# A minibinder against a bacterial GCN5-related N-acetyltransferase

The starting design was a helical minibinder of 68 residues, modelled with its third and fourth helices against a bacterial GCN5-related N-acetyltransferase.

Target sequence: MGKLDVRPASQRDVEKLSNLCAQLGYPSAVEDVATRLGRISGRPDHCLLVAEIDGEVVGWAHVCEALTLESGACAVLAGLVVDEGHRSRGVGAQLLRAAEEWARCQGYGRIIVRSNVVRERAHRFYERQGYTLVKTSRVFERRLE

Starting binder: QPDSSWEEFKRELGITDEEDEEMRRGETEAGRQKRARYGRRFIAIARERSPEPLTQQEAFAIFLRLMR

Folding the sequences together gives this model.
């Protein structure tokens, strides 16, 4: 019954976005999410969309440009999360299609997603959506003061 | 007369009703490519002509809604 609507994220969404970030595995304080959203919303090379059903935000997708010297520009799906109570209802696919449409409108010839190797369900989702595994990478980190 | 920005956009760019339908269906690669090219132009024009500032994301969302 509820119609799914996809729209830009806004500051009114920050509490739900904070909760959804935690579901993705990245607990984030509401004030931090508000700050990051403000920085993202003004950028022409970023797009942050929410999915809404009957006035309730049930997911978000974040797509942006990756630009490297050796490969040029492409779109990167930086995040895709669907509220755990709304999974398997096509919300993820609709958000992904919207992110892909944005990428096409920007003129990018491909879109990539980096998914933790342990996320088997996410990997199957992307394969069903036509994505192909192209490489596996290690991520090394050094904290800086 | 409803003068949606989409109908004006179509007239201005010479988009036929057949092309519009093809883009809305999204069943062919050609239709999806055409939709993306016109989407890019729609976004630029909407931002240029809006009486209030539109972000790129907002203009894109308008385009998405029009293509439903």
């Amino acid at each position: 019954m509820g119609k799914l609507d996809v729209r830009p994220a806004s500051q009114r969404d920050v509490e739900k976005l904070s909760n959804l970030c935690a579901q993705l595995g990245y607990p984030s304080a509401v004030e931090d999410v508000a700050t990051r959203l403000g920085r993202i919303s003004g950028r022409p090379d970023h797009c942050l969309l929410v999915a809404e059903i009957d006035g309730e935000v049930v997911g978000w997708a974040h797509v942006c440009e990756a630009l490297t010297l050796e490969s040029g520009a492409c779109a990167v799906l930086a995040g895709l999360v669907v509220d755990e109570g709304h999974r398997s209802r096509g919300v993820g696919a609709q958000l992904l299609r919207a992110a892909e449409e944005w990428a096409r409108c920007q003129g990018y010839g491909r879109i990539i997603v980096r998914s933790n190797v342990v996320r088997e369900r996410a990997h199957r989702f992307y394969e069903r959506q036509g994505y192909t595994l192209v490489k596996t990478s290690r991520v090394f980190e050094r904290r800086l003061e | 007369q409803p003068d949606s920005s989409w109908e004006e956009f179509k007239r201005e760019l010479g988009i036929t009703d057949e092309e519009d339908e093809e883009m809305r269906r999204g069943e062919t690669e050609a239709g999806r490519q055409k939709r993306a090219r016109y989407g890019r132009r729609f976004i630029a024009i909407a931002r240029e002509r809006s009486p209030e500032p539109l972000t790129q994301q907002e203009a894109f969302a308008i385009f998405l809604r029009l293509m439903r």

Binder helix 3 lay along the target helix bearing Glu101, Arg104 and Cys105. From helix 4, Phe60 reached among target Cys47, Glu101, Trp102 and Cys105, while the binder's Gln57 hydrogen-bonded to the target backbone between Ile40 and Leu48. All structures and binding effects described here were computed, and none was measured.

Each variant was made from the best design so far, called the parent, and compared with it. Substitutions always refer to the binder.

## Helices 3 and 4 against the target

The first substitution, Gly31Ala, changed a helix 3 residue with no lasting target contact. It improved predicted binding and was carried forward. Ala31 made no contact either, but binder Glu29 gained a salt bridge to target Arg104, and binder Arg32 and Ala36 settled against target Arg104 and Cys105, respectively. Some packing on target Pro44 and His46 was lost. Alanine favors a helix more than glycine does, so it may have steadied this segment.

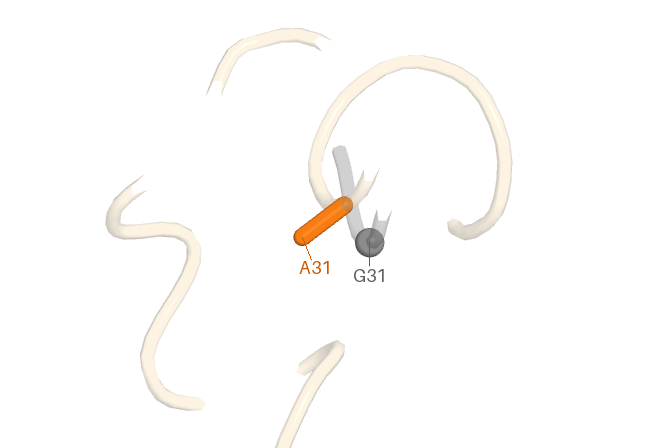
Gly31Ala, with no target residue near enough to draw; close-ups show the old side chain in gray, the new one in orange and target residues in blue. The close-ups each come from a single predicted structure, whose polar contacts are dashed; the description keeps to bonds found in a majority of the models.

Ile43Thr/Phe60Ile altered two residues that touched target Cys105, with Phe60 also meeting target Cys47, Glu101 and Trp102. The pair lowered predicted affinity sharply, and the binder could no longer be placed reliably. Threonine is more polar than isoleucine, and isoleucine lacks the broad ring of phenylalanine, so lost hydrophobic packing was a likely cause. The share of each substitution was unresolved.

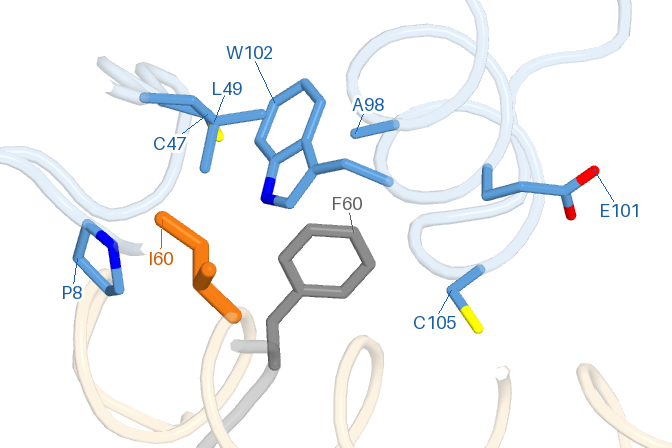
Phe60Ile among target Pro8, Cys47, Leu49, Ala98, Glu101, Trp102 and Cys105.

Gln57Arg replaced the glutamine that rested on target Cys47 and hydrogen-bonded to the backbone of target Ile40, Ser41 and His46. When it was applied, predicted binding fell steeply. Arg57 lay against target Pro8 and Ser41 and bonded to the backbone only at Ser41. A glutamine amide both donates and accepts hydrogen bonds, whereas the longer arginine side chain only donates, which probably suited this backbone poorly.

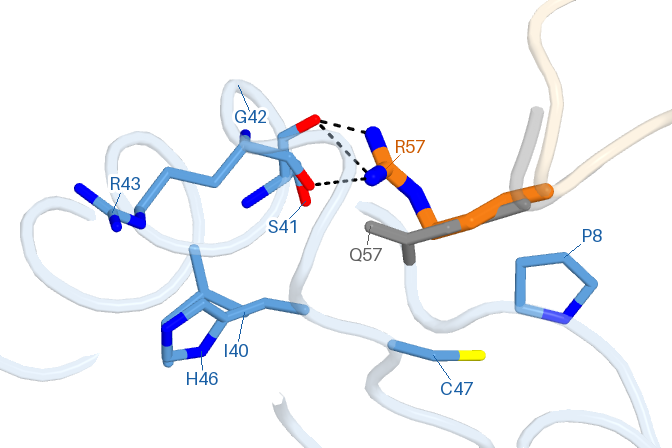
Gln57Arg beside target Pro8, Ile40, Ser41, Arg43, His46 and Cys47.

Arg32Glu/Ile45Leu reversed the charge of an arginine lying against target Arg104 and exchanged an isoleucine that had no regular target partner. With this pair, the binder was predicted to hold the target less firmly. Glu32 formed a salt bridge to target Arg104, but binder Glu29 lost its own, and binder Ala36 left target Cys105. Relieving the repulsion may merely have traded one bridge for another, though Ile45Leu could also have contributed.

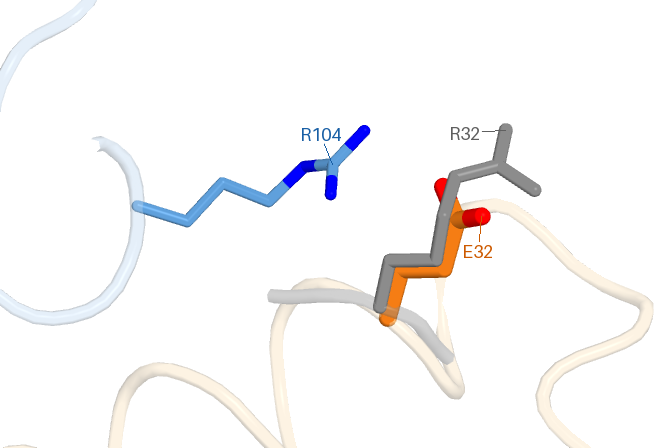
Arg32Glu next to target Arg104.

Ala36Tyr put a large ring where a methyl group had met target Arg104 and Cys105. Predicted binding went far down, and no dependable binding arrangement emerged. The two helices probably approached too closely here to admit a tyrosine.

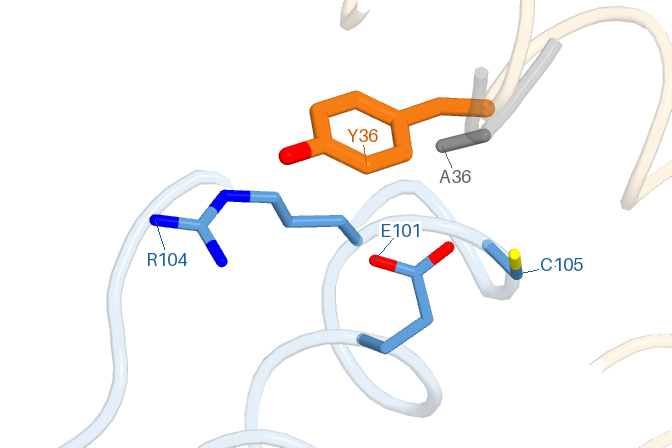
Ala36Tyr with target Glu101, Arg104 and Cys105.

## The amino terminus and the face of helix 4

Consider Gln1Gly/Asp3Gly, at the binder's amino terminus, where neither original residue kept contact with the target. It improved predicted binding and joined Gly31Ala in the parent. The glycines also stayed off the target, and the only gain was packing between binder Gln57 and target His46. The contacts offered no clear explanation.

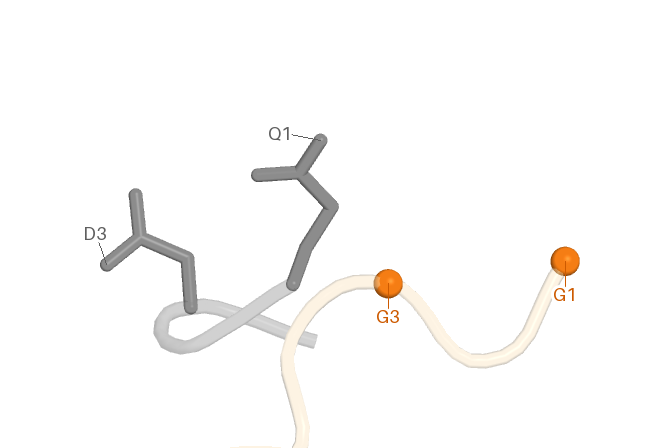
Gln1Gly/Asp3Gly, with the old binder laid onto the new pose and no target residue close enough to draw.

Phe60Asn changed only the ring nestled among target Cys47, Glu101, Trp102 and Cys105. It greatly lowered computed affinity and left the binder's position uncertain. A small polar amide presumably could not replace the ring on this largely nonpolar patch. This agreed with Ile43Thr/Phe60Ile and showed that a change at position 60 alone could undo the modelled interface.

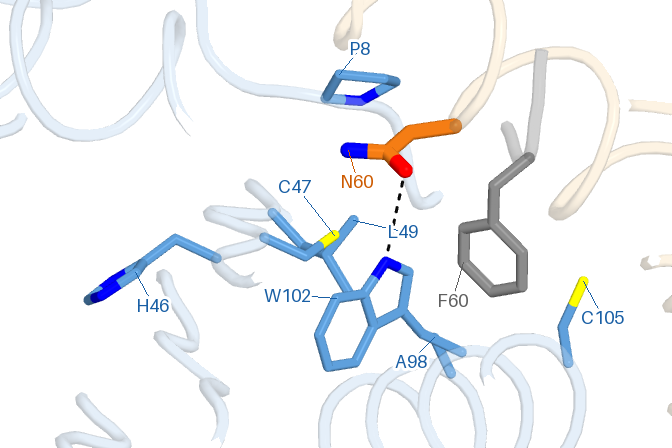
Phe60Asn surrounded by target Pro8, His46, Cys47, Leu49, Ala98, Trp102 and Cys105.

Glu58Lys reversed the charge of a residue that only grazed target Pro8. Once it was made, predicted binding dropped a long way. Lys58 found no stable partner, and binder Gln57 lost its hydrogen bond to the backbone of target Leu48. Altered electrostatics may have mattered, but these small contact changes did not account for so large a loss.

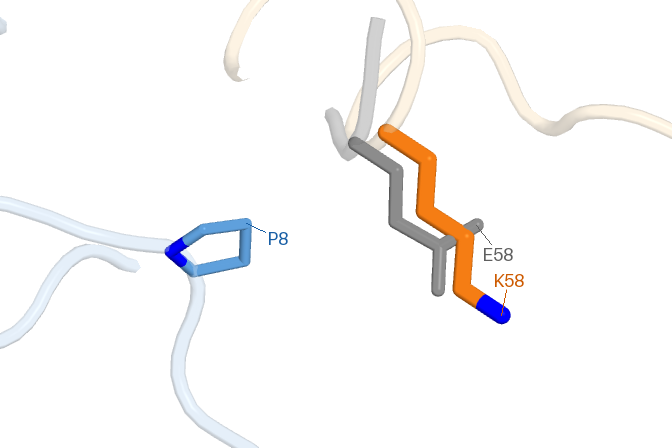
Glu58Lys near target Pro8.

## Around target Glu101 and Arg104

Glu12Ala/Phe63Tyr trimmed a helix 1 residue outside the interface and added a hydroxyl to a ring touching target Cys105. With both, the binder was expected to hold about as firmly, and the parent was retained. Tyr63 still touched Cys105 and both packed against and hydrogen-bonded to target Glu101. Binder Gln33 gained packing on target Arg104, while binder Arg35 and Phe60 lost theirs on target Glu101 and Cys105, respectively. Gains and losses may have cancelled.

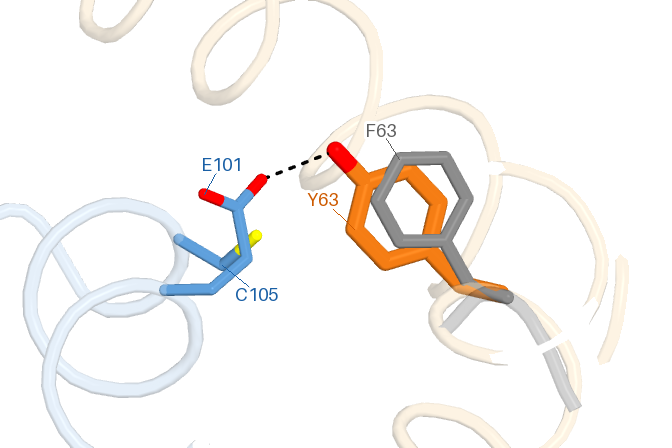
Phe63Tyr beside target Glu101 and Cys105.

Arg35His/Leu64Tyr replaced an arginine salt-bridged to target Glu101 and a leucine lying against target Val6, Ala98 and Glu101. Modelled binding went down. His35 offered Glu101 a hydrogen bond in place of the bridge, Tyr64 kept Ala98 and Glu101 but not Val6, and binder Phe60 lost target Cys47. Weaker charge pairing or crowding by the tyrosine could each have been responsible.

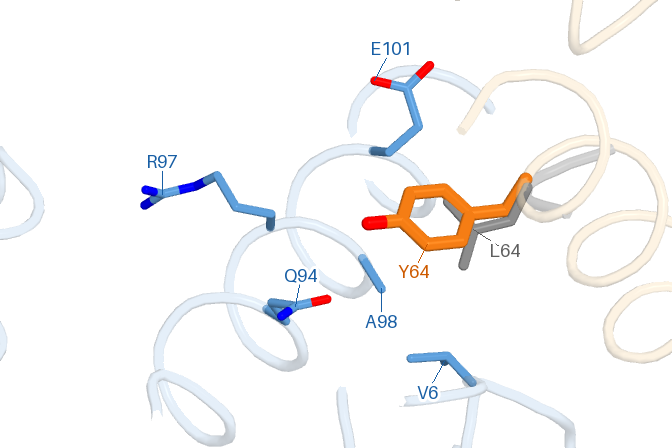
Leu64Tyr with target Val6, Gln94, Arg97, Ala98 and Glu101.

Consider next Ser5Thr/Gln33Arg, which changed a serine away from the interface and a glutamine that brushed target Arg104. It worsened predicted binding. Neither new residue engaged the target, and binder Ile43 came away from target Cys105. Extra positive charge near Arg104 may have been unfavorable, or the glutamine itself may have been useful, but neither substitution was tested alone.

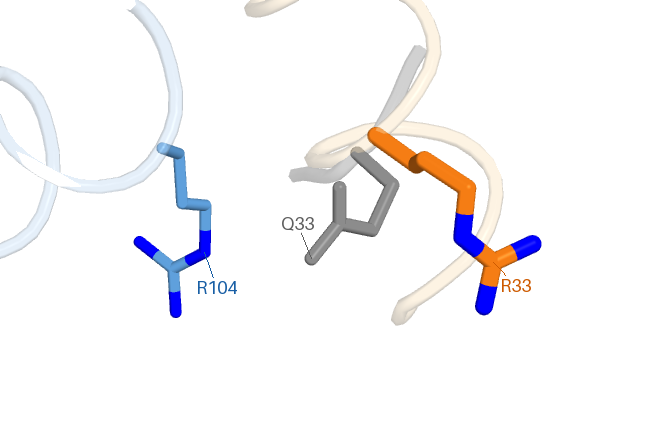
Gln33Arg near target Arg104.

## The target's loop and amino-terminal strand

Arg40Asp/Gln57Tyr altered two residues that hydrogen-bonded to the target backbone, the arginine at Cys105 and the glutamine at Ile40, Ser41, Arg43, His46 and Leu48. The pair cut predicted affinity severely, and no trustworthy placement was found. Tyrosine, like arginine before it, probably could not reproduce the bonds of the Gln57 amide. Aspartate also cannot donate a hydrogen bond as arginine does, so either change might have sufficed.

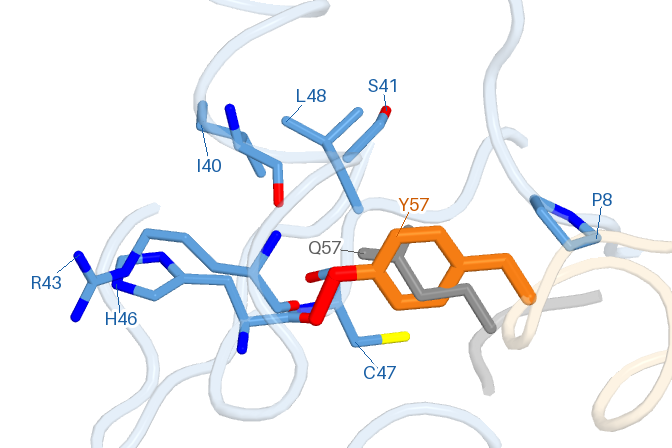
Gln57Tyr beside target Pro8, Ile40, Ser41, Arg43, His46, Cys47 and Leu48.

Arg65Met removed the charge from a residue that formed a salt bridge with target Asp5 in this parent. When it was applied, predicted binding fell. Met65 made no lasting target contact and the other contacts were unchanged, so the missing bridge was the likeliest cause.

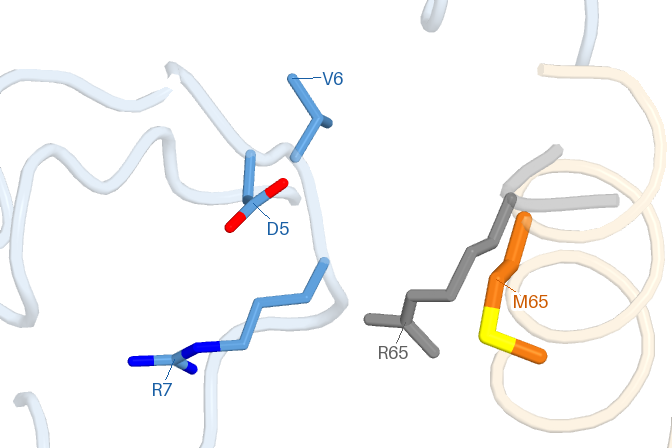
Arg65Met facing target Asp5, Val6 and Arg7.

Gln33His/Arg65Lys exchanged that same partner of target Asp5 for lysine and replaced the glutamine at the edge of target Arg104. With these, the binder held the target less firmly in the prediction. Lys65 kept the salt bridge, but His33 had no steady partner, binder Glu29 lost its bridge to target Arg104, and binder Ala36 lost target Cys105. The losses pointed toward a disturbance of helix 3, although lysine may also have been an imperfect substitute for arginine.

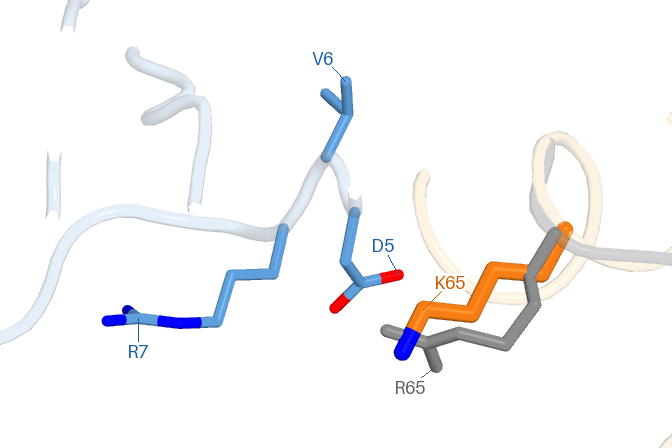
Arg65Lys facing target Asp5, Val6 and Arg7.

Gln56Pro/Ala61Val changed a glutamine that touched target Pro44 and hydrogen-bonded to target Trp102 and Gln106, along with an alanine resting on target Pro8. Predicted binding went up, and this variant became the parent. Pro56 kept the Pro44 contact without the hydrogen bonds, and Val61 reached target Arg7 as well as Pro8. Binder Gln57 gained packing on Pro8, while giving up packing on target His46 and its bonds to target Ile40 and Leu48.

Valine may have covered the target strand more fully, and proline, often well tolerated at the start of a helix, may have stiffened helix 4. Neither could be credited alone, but together they showed that a design could lose hydrogen bonds and still be predicted to bind better.

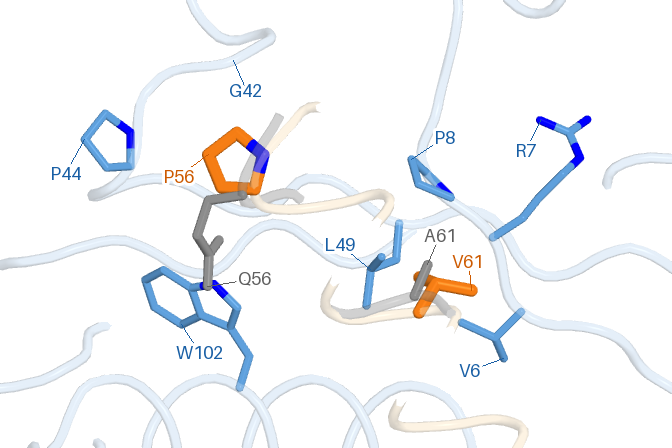
Gln56Pro/Ala61Val with target Val6, Arg7, Pro8, Gly42, Pro44, Leu49 and Trp102.

## The rim of the interface and positions beyond it

Consider Arg25His/Met67Leu, in helices 2 and 4, where neither old residue had a regular target contact. It worsened computed binding. The new residues stayed clear of the target too, yet binder Ile43 and Phe63 both lost target Cys105, while binder Pro56 gained target Trp102. An indirect shift in how the helices sat was possible, though its source was unclear.

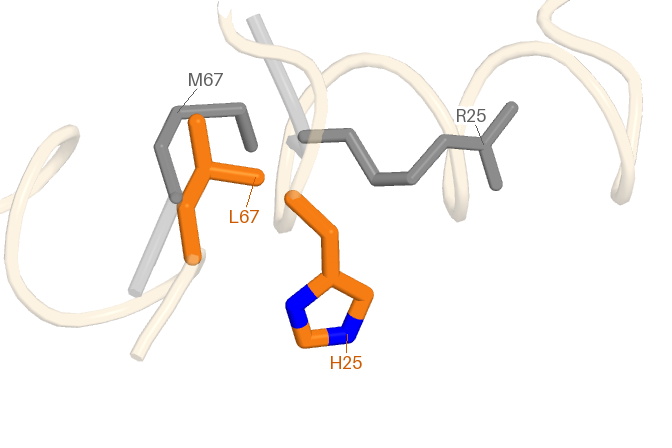
Arg25His/Met67Leu, with no target residue within drawing distance.

Ser5Thr/Ala30Ser made small changes at two more positions that did not engage the target. It left predicted affinity about the same and was not kept. Neither new residue made contact. Binder Arg40 and Phe63 lost their contacts with target Cys105, while binder Arg35 no longer sat close to the like charge of target Arg104, perhaps in compensation. The tolerance of Ser5Thr here suggested that Gln33Arg had been the costlier half of the earlier pair.

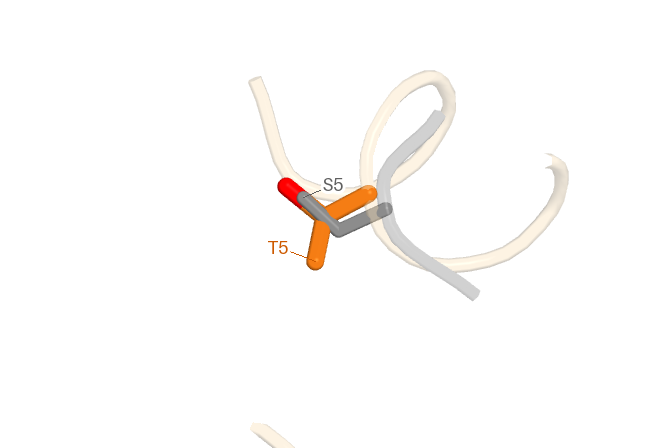
Ser5Thr, with no target residue close enough to show.

Leu64His replaced a leucine that, in this parent, leaned on target Glu101. When it was applied, predicted binding stayed roughly flat, and the parent kept its leucine. His64 rested on target Ala98 instead, and binder Arg35 again lay farther from target Arg104. The position seemed to allow some variety, which hinted that Arg35His had mattered in the earlier pair, although tyrosine is bulkier than histidine.

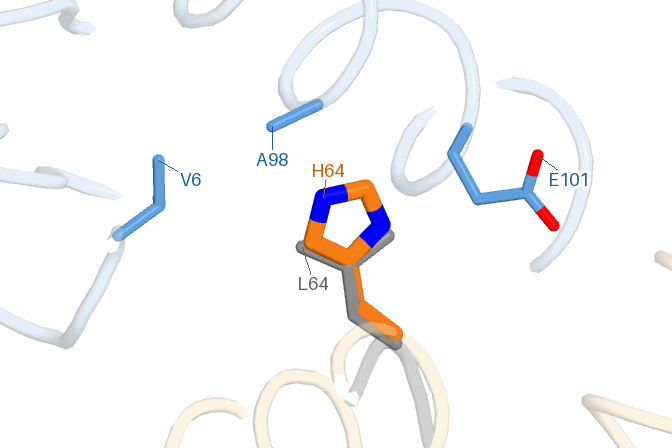
Leu64His beside target Val6, Ala98 and Glu101.

Gln33Glu/Glu58Tyr changed two residues with only glancing contacts, to target Arg104 and Pro8 respectively. With this pair, the binder was predicted to grip less firmly. Glu33 formed no salt bridge, and Tyr58 packed against Pro8 while binder Gln57 lost that contact, so the ring may have displaced its neighbor. Positive, neutral and negative replacements of Gln33 had all appeared in poorer variants, so charge alone was an unlikely explanation, and each had come with a second substitution.

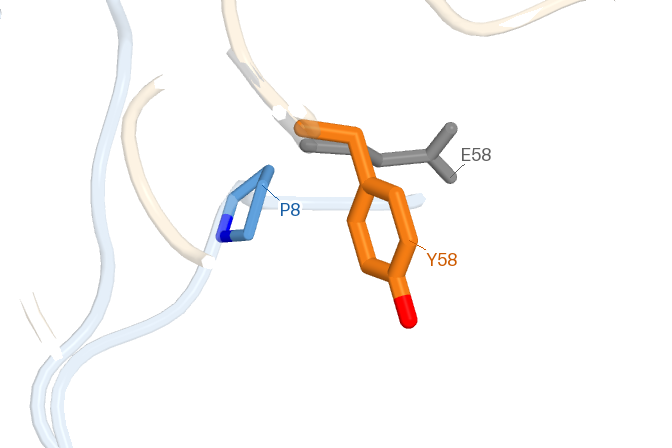
Glu58Tyr near target Pro8.

## The whole interface

The best design overall was the parent established by Gln56Pro/Ala61Val, carrying Gln1Gly/Asp3Gly/Gly31Ala/Gln56Pro/Ala61Val in all. Its predicted binding was far better than that of the start, and its interface was modelled with confidence.

Final binder: GPGSSWEEFKRELGITDEEDEEMRRGETEAARQKRARYGRRFIAIARERSPEPLTPQEAFVIFLRLMR

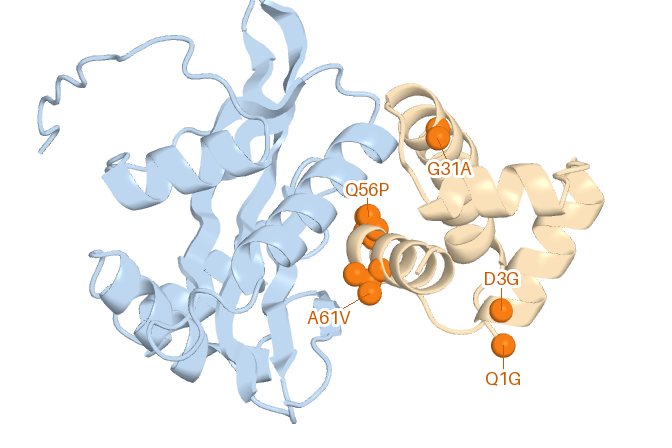
The whole final complex, with the target in pale blue, the binder in pale orange and the side chains that differ from the start as orange spheres.

Against this target, the predictions favored two anchors on binder helix 4. One was an aromatic ring at position 60, set among target Cys47, Glu101, Trp102 and Cys105. The other was glutamine at 57, bonding to the target backbone at Arg43 and His46. Around them, proline at 56 and valine at 61 were favored as a pair, covering target Pro44, Arg7 and Pro8, and arginine at 65 paired with target Asp5. Binder positions 63 and 64 appeared more forgiving, accepting tyrosine and histidine respectively.

On binder helix 3, the predictions favored a helix-forming alanine at 31 and a small side chain at 36. The best design also kept Glu29 and Arg35 opposite the complementary charges of target Arg104 and Glu101, and held binder Arg40 and Ile43 against target Cys105. Glycines at binder positions 1 and 3 were favored together for no evident reason.

The predictions most strongly disfavored bulk at binder position 36, loss of the ring at 60, replacement of the amide at 57 and lysine in place of glutamate at 58. They also gave no advantage to variants that added a salt bridge or hydrogen bond at the rim while neighboring residues lost their contacts.